Engineer: The target is a DUF86 domain-containing protein from Alphaproteobacteria: MPSKASDPYRRLIDIRDNIRFAHSFVEGLTYEAFSGNLLVFYGVTRRLEIISEASRGLPAELKERHSHIQWSAIAGAGNVYRHDNVYRHDYEAVERRLIWGTIHERLPELLAVVEQELAGSSE

The starting binder is: QSSKELKKEFFEFLEKIFEKAEKLIENKFEKGESPENTKTYRKELQDLIKETNKKEEEYLKKQ

Here is the predicted structure of the unmutated complex.
């Protein structure tokens, strides 16, 4: 069993905490408020970038146990979340809508997986 | 007042307000959930959102 200081355990903690951060940023907001405010959008996209990076290092066995998660999509999302897009205001409406869907649809599924794995490593 | 200077000032503002929002969320996690804490958090976040919208509007009009 991996220890609580192990790399996979640390990555699971990072994913959990950053999902909680992302959800806090959008809590109680409409899509319009999210899409139209740089603070919220930037705050969320930075969390998604961290989640993407942490997920890339998770063990293949863990990902295989949870094949309903689109792991390659999570790992590959970093370019969408680049900080300089906020600086240019270049995000397309489709990209903003996809990010919103990720927060509300994909992240809850990922969080459940992360919580399950963390509970299994408590030993 | 150059466009480069205006952009730098706006970006510095964004970094500062982002740090405030992060601390607000960290404090929310530390206090735990209650109706009062949630109401306070939501008001403070909305104030930061409003401040950011206003500053962005000012920046865009000076472009």
């Amino acid at each position: 069993m991996p220890s609580k200081a192990s790399d996979p355990y640390r990555r699971l903690i990072d994913i959990r905490d950053n999902i909680r951060f992302a959800h806090s940023f959008v809590e109680g907001l409409t899509y319009e408020a999210f899409s139209g405010n740089l603070l919220v959008f930037y705050g969320v996209t930075r969390r998604l970038e961290i989640i993407s990076e942490a997920s890339r290092g998770l063990p293949a066995e863990l990902k295989e146990r949870h094949s309903h998660i689109q792991w390659s999509a999570i790992a590959g999302a970093g370019n969408v979340y680049r900080h300089d897009n906020v600086y240019r205001h270049d995000y397309e409406a489709v990209e903003r809508r996809l990010i919103w869907g990720t927060i509300h649809e994909r992240l809850p599924e990922l969080l459940a997986v992360v919580e399950q794995e963390l509970a299994g490593s408590s030993e | 007042q150059s466009s480069k200077e205006l952009k730098k000032e706006f970006f510095e503002f964004l970094e500062k307000i982002f740090e405030k929002a992060e601390k607000l969320i960290e404090n929310k996690f530390e206090k735990g959930e209650s109706p009062e804490n949630t109401k306070t958090y939501r008001k403070e976040l909305q104030d930061l959102i409003k401040e950011t919208n206003k500053k962005e509007e000012e920046y865009l009009k000076k472009q």

Where do they meet?

Analyst: Two binder helices lie across a mostly helical site. Target Phe21, Phe25, Leu38, Leu39 and Tyr42 offer hydrophobic surface, bordered by Ser24, Glu27, Asn37, Arg46 and Arg47. All structures and binding outcomes here are computed, with no affinity measurements behind them.

Engineer: Is it correct that T52M+E56P outperforms the starting design?

Analyst: No, predicted binding is far worse. Binder Thr52 and Glu56 originally rest against target Leu39 and Leu38, and the variant has no reliable placement. Proline may disrupt the second helix, though methionine could contribute.

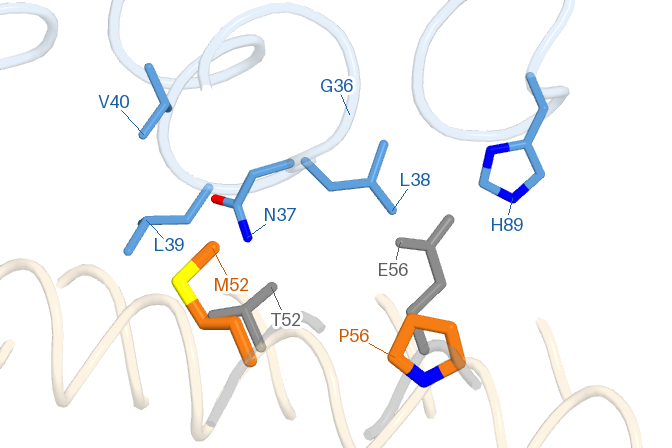
T52M+E56P, overlaid on the earlier pose near target Leu38 and Leu39, with old side chains gray, new ones orange and target residues blue. In every panel, a dashed line is a polar contact in that particular model; the description keeps to bonds found in a majority of the models.

Engineer: Does E22V+L45A+I49G improve binding?

Analyst: No, it is predicted to be far worse, with no dependable pose. The substitutions remove binder Glu22's salt bridge to target Arg47, shorten the peripheral Leu45, and delete the Ile49 side chain that meets target Asn37 and Val40. Glycine may also loosen the helix.

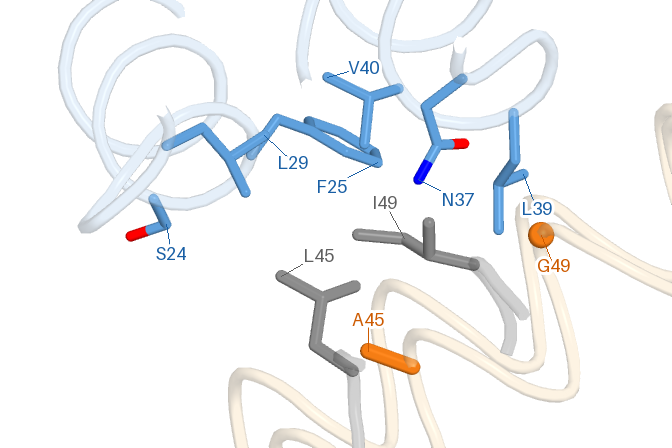
I49G and L45A near target Phe25, Asn37 and Val40.

Engineer: If we swap in E26M+R42N, does the binder hold on differently?

Analyst: Yes, its predicted hold weakens, and its position becomes uncertain. In the parent sequence, Glu26 touches target Phe21 and Arg42 pairs with target Glu27. Asparagine, short and neutral, cannot keep that salt bridge.

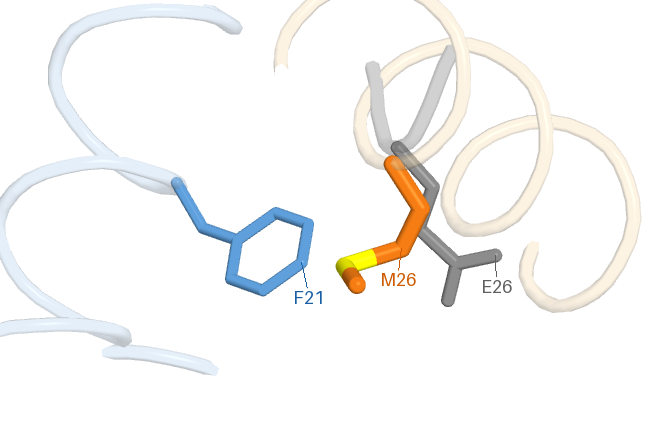
E26M beside target Phe21.

Engineer: Would it be correct to say E15A+E26Q beats the parent sequence?

Analyst: No, it underperforms in the prediction and docks ambiguously. Binder Glu15 only grazes target Tyr42 and Arg46, and glutamine resembles Glu26 in shape, so contacts explain little. Losing two negative charges near an arginine-rich surface might matter.

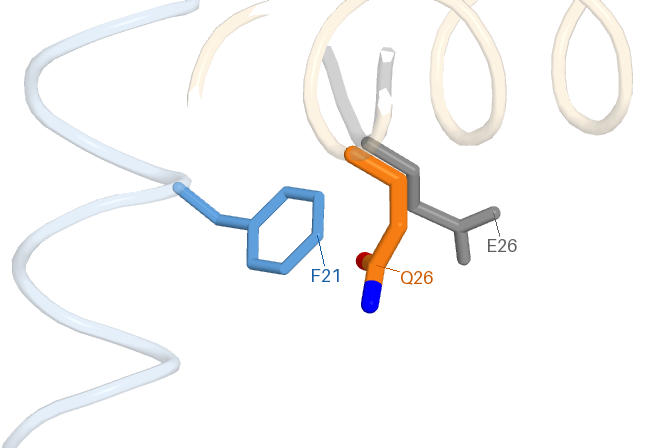
E26Q beside target Phe21.

Engineer: Does L14H+E15P+R42E help?

Analyst: No, modelled binding is far worse, without a trustworthy pose. Binder Leu14, which meets target Leu38, turns polar; proline enters the first helix; and the charge facing target Glu27 turns negative. Any of these could hurt.

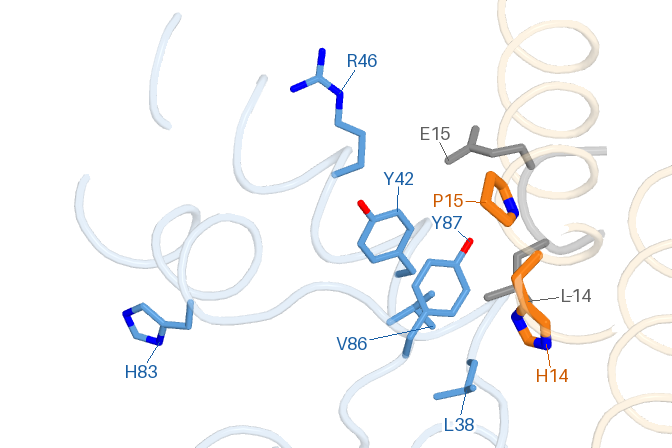
L14H and E15P near target Leu38, Tyr42 and Arg46.

Engineer: Does I25T+T38K change the hold?

Analyst: Yes, it is predicted to hold better, and becomes the parent sequence. Binder Ile25 touches target Phe21, Ser24 and Phe25, whereas the smaller threonine keeps only Phe21. Lys38, like Thr38, just brushes target Glu27.

Binder Arg42 gains hydrogen bonds to the backbone of target Ser24 and Glu27. Meanwhile the binder loses Glu26's packing on target Phe21, Lys28's salt bridge to Glu27 and Tyr41's backbone bond to Ser24. The helices may seat better, but neither substitution is isolated.

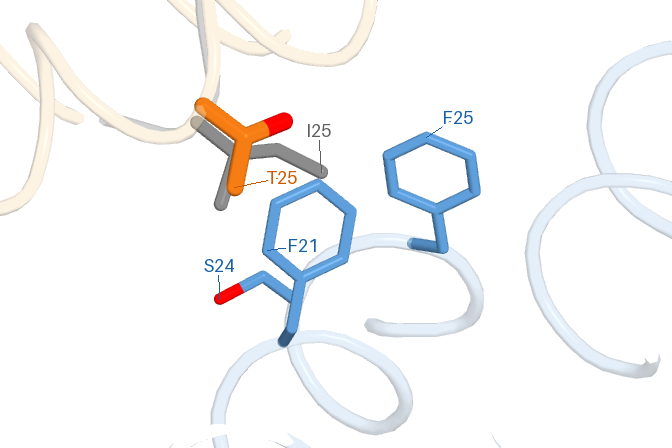
I25T near target Phe21, Ser24 and Phe25.

Engineer: Is it correct that L14W+E26K outperforms this new parent sequence?

Analyst: No, it falls far behind in predicted binding, with no settled pose. Binder Leu14 now lies against target Val86, where tryptophan may be too bulky. E26K reverses a charge at the fringe of target Phe21.

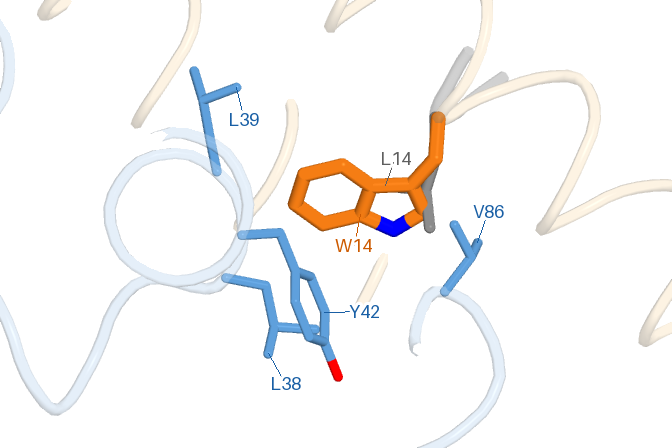
L14W near target Leu38, Tyr42 and Val86.

Engineer: Does E26L+K38Q improve binding?

Analyst: No, it is roughly neutral in the prediction, so the parent sequence stays. Binder Leu26 contacts target Phe21 more fully than glutamate does, and Gln38 remains marginal to target Glu27. Binder Glu56 loses a salt bridge to target Arg88, perhaps offsetting the added packing.

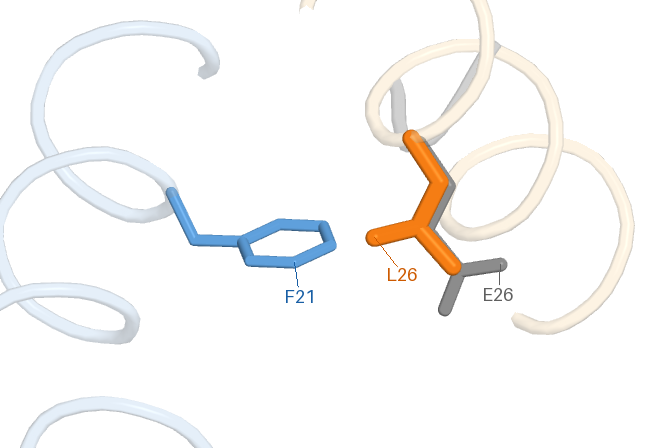
E26L beside target Phe21.

Engineer: With R42S+I49V, does the binder hold on differently?

Analyst: Yes, it is expected to hold far less well, and cannot be placed reliably. Serine is probably too short to replace binder Arg42's bonds to the backbone of target Ser24 and Glu27. Valine trims the side chain meeting target Asn37 and Val40.

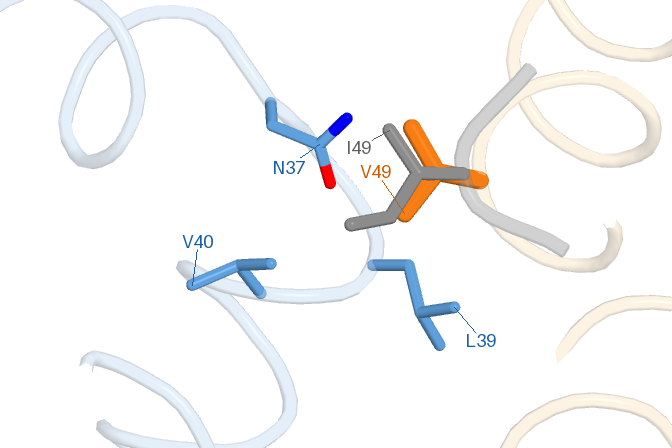
I49V near target Asn37, Leu39 and Val40.

Engineer: Is it correct to say E22D+R42K does better?

Analyst: No, it does far worse in the model, and the pose is uncertain. Both charges survive, so geometry may matter. Aspartate has less reach toward target Phe21 and Arg47, and lysine lacks the branched tip with which binder Arg42 bonds to the target backbone.

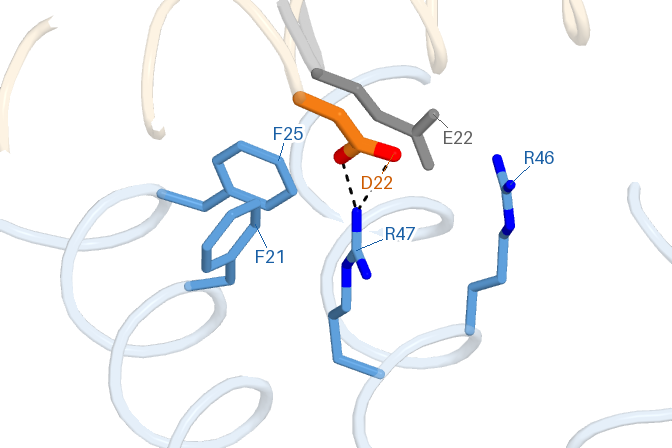
E22D near target Phe21 and Arg47.

Engineer: Does T52Y+E56K strengthen binding?

Analyst: No, predicted binding is far weaker, with no convincing arrangement. Tyrosine may crowd target Leu39, where binder Thr52 fits. Lysine replaces binder Glu56's salt bridge to target Arg88 with possible repulsion.

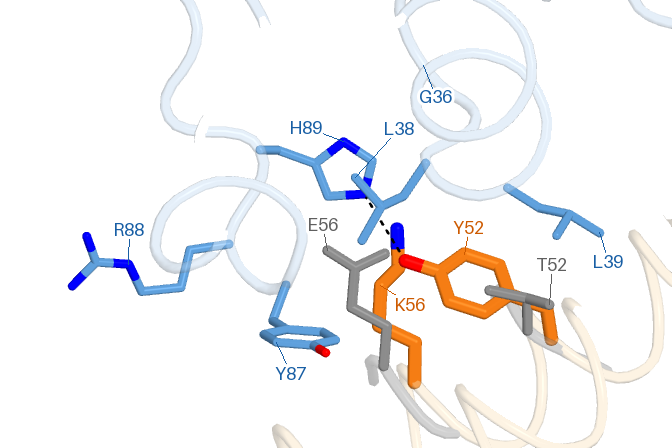
T52Y+E56K near target Leu38, Leu39 and Arg88.

Engineer: If we swap in L14K+T25I+T52E, does the hold change?

Analyst: Yes, the predicted hold is far poorer and the placement unclear. Charges replace binder Leu14 and Thr52 beside hydrophobic target Val86 and Leu39, which is probably costly. Isoleucine also returns beside target Phe21, so this trial cannot establish threonine's value there.

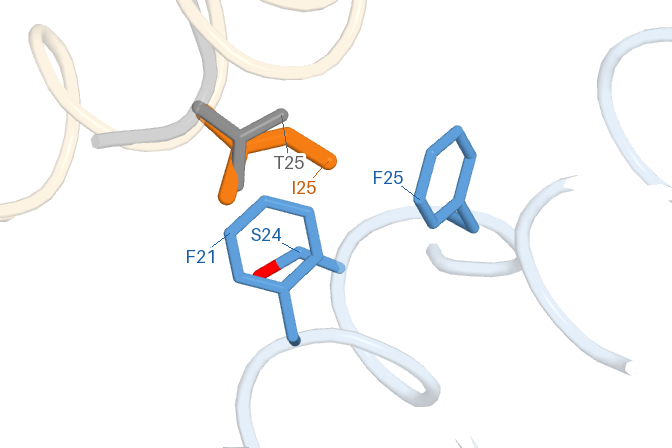
T25I near target Phe21, Ser24 and Phe25.

Engineer: Is it correct that F11Y+L48I outperforms the parent sequence?

Analyst: No, it is predicted to underperform. Binder Tyr11 adds target Asn85 to phenylalanine's contact with Val86, and Ile48 meets target Leu39 more closely than leucine does. The added contacts don't explain the decline.

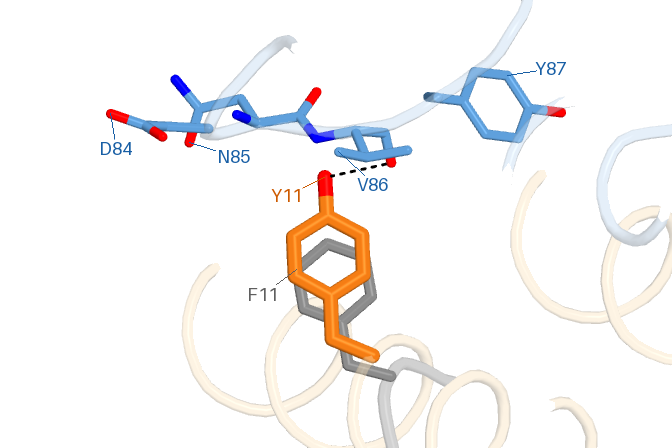
F11Y near target Asn85 and Val86.

Engineer: Does F11M+F18E improve binding?

Analyst: Yes, predicted binding improves, and both substitutions carry forward. Flexible binder Met11 extends beyond target Val86 to Asn85 and Tyr87. Binder Glu18 keeps phenylalanine's contacts with target Leu39, Tyr42, Gly43 and Arg46, and adds salt bridges to Arg46 and Arg47. An acid plausibly suits this positive border, though the credit cannot be divided. Binder Glu26 regains target Phe21, and Ile49 shifts from target Val40 to Leu39.

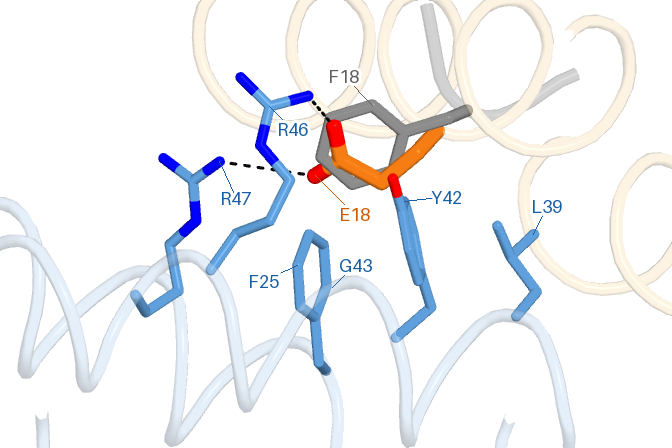
F18E near target Leu39, Tyr42, Arg46 and Arg47.

Engineer: Does E22Q+L48I alter the hold?

Analyst: Yes, the modelled hold is far worse. Binder Gln22 keeps target Phe21 but trades the Arg47 salt bridge for a hydrogen bond, and binder Glu18 loses its bridge to target Arg46. Ile48 again meets target Leu39. Both trials containing L48I fare worse, making it a suspect, although it never appears alone.

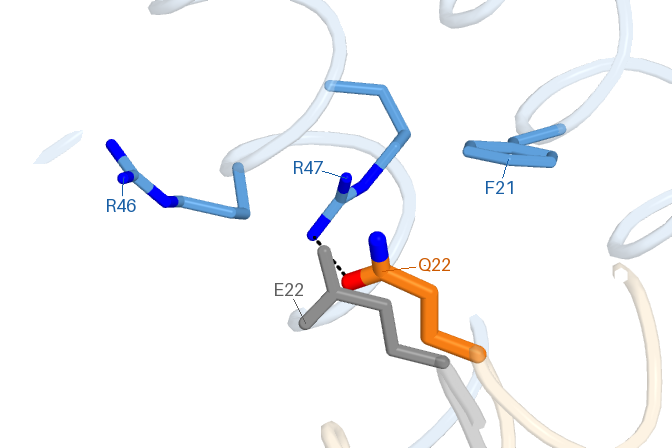
E22Q near target Phe21, Arg46 and Arg47.

Engineer: Is it correct to say K7E+E22V+F29Y outperforms the parent sequence?

Analyst: Correct, it is predicted to bind better, and all three are kept. Binder Lys7 pairs with target Asp90, whereas Glu7 forms a salt bridge with Arg88 and a hydrogen bond with Asn85. Binder Tyr29 keeps target Arg20, leaves Phe21 and hydrogen-bonds to Ser24, which phenylalanine's ring cannot do. Binder Val22 retains target Phe21 without the Arg47 bridge.

Binder Glu18 and Glu56 lose their bridges to target Arg46 and Arg88, and binder Ala21 leaves target Leu39. So the lost bridges alone probably don't explain the E22Q+L48I result, and E22V's earlier setback may stem from its companions.

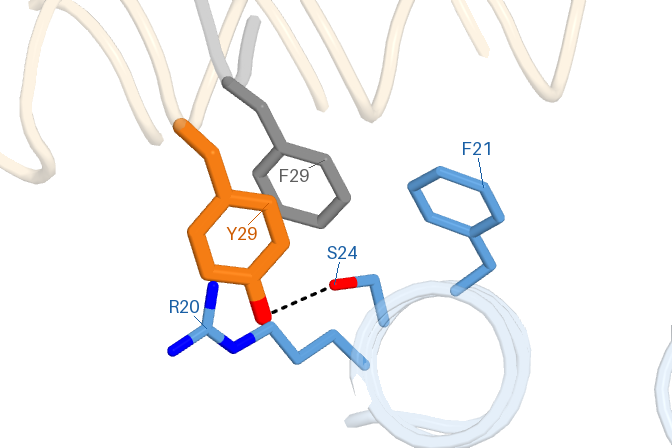
F29Y near target Arg20, Phe21 and Ser24.

Engineer: Which design is best overall?

Analyst: The one carrying K7E+F11M+F18E+E22V+I25T+F29Y+T38K, predicted to bind far better than the start, with a confidently modelled interface: QSSKELEKEFMEFLEKIEEKAVKLTENKYEKGESPENKKTYRKELQDLIKETNKKEEEYLKKQ

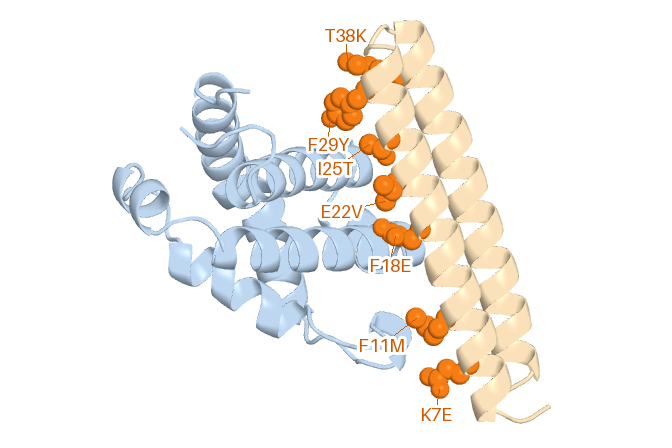
The final complex, with the target pale blue, the binder pale orange and side chains differing from the start as orange spheres.

Engineer: What does this target want from a binder?

Analyst: The predictions favor a hydrophobic center with complementary polar edges. Binder Phe10, Leu14, Ile49 and Thr52 cover target Leu38 and Leu39, while the small Ala21, Val22 and Thr25 meet target Phe25 and Phe21. Acids at binder positions 7 and 18 pair with target Arg88 and Arg47, and binder Lys28 and Tyr29 hydrogen-bond to target Ser24. Binder Glu56 and Tyr59 rest against target Tyr87.

They also favor keeping binder Arg42: every variant replacing it fares worse, although it isn't among the final contacts. They disfavor helical prolines, bulky or charged replacements at binder positions 14 and 52, shortening Ile49, and possibly L48I. Because every trial combines substitutions, each individual preference remains an inference.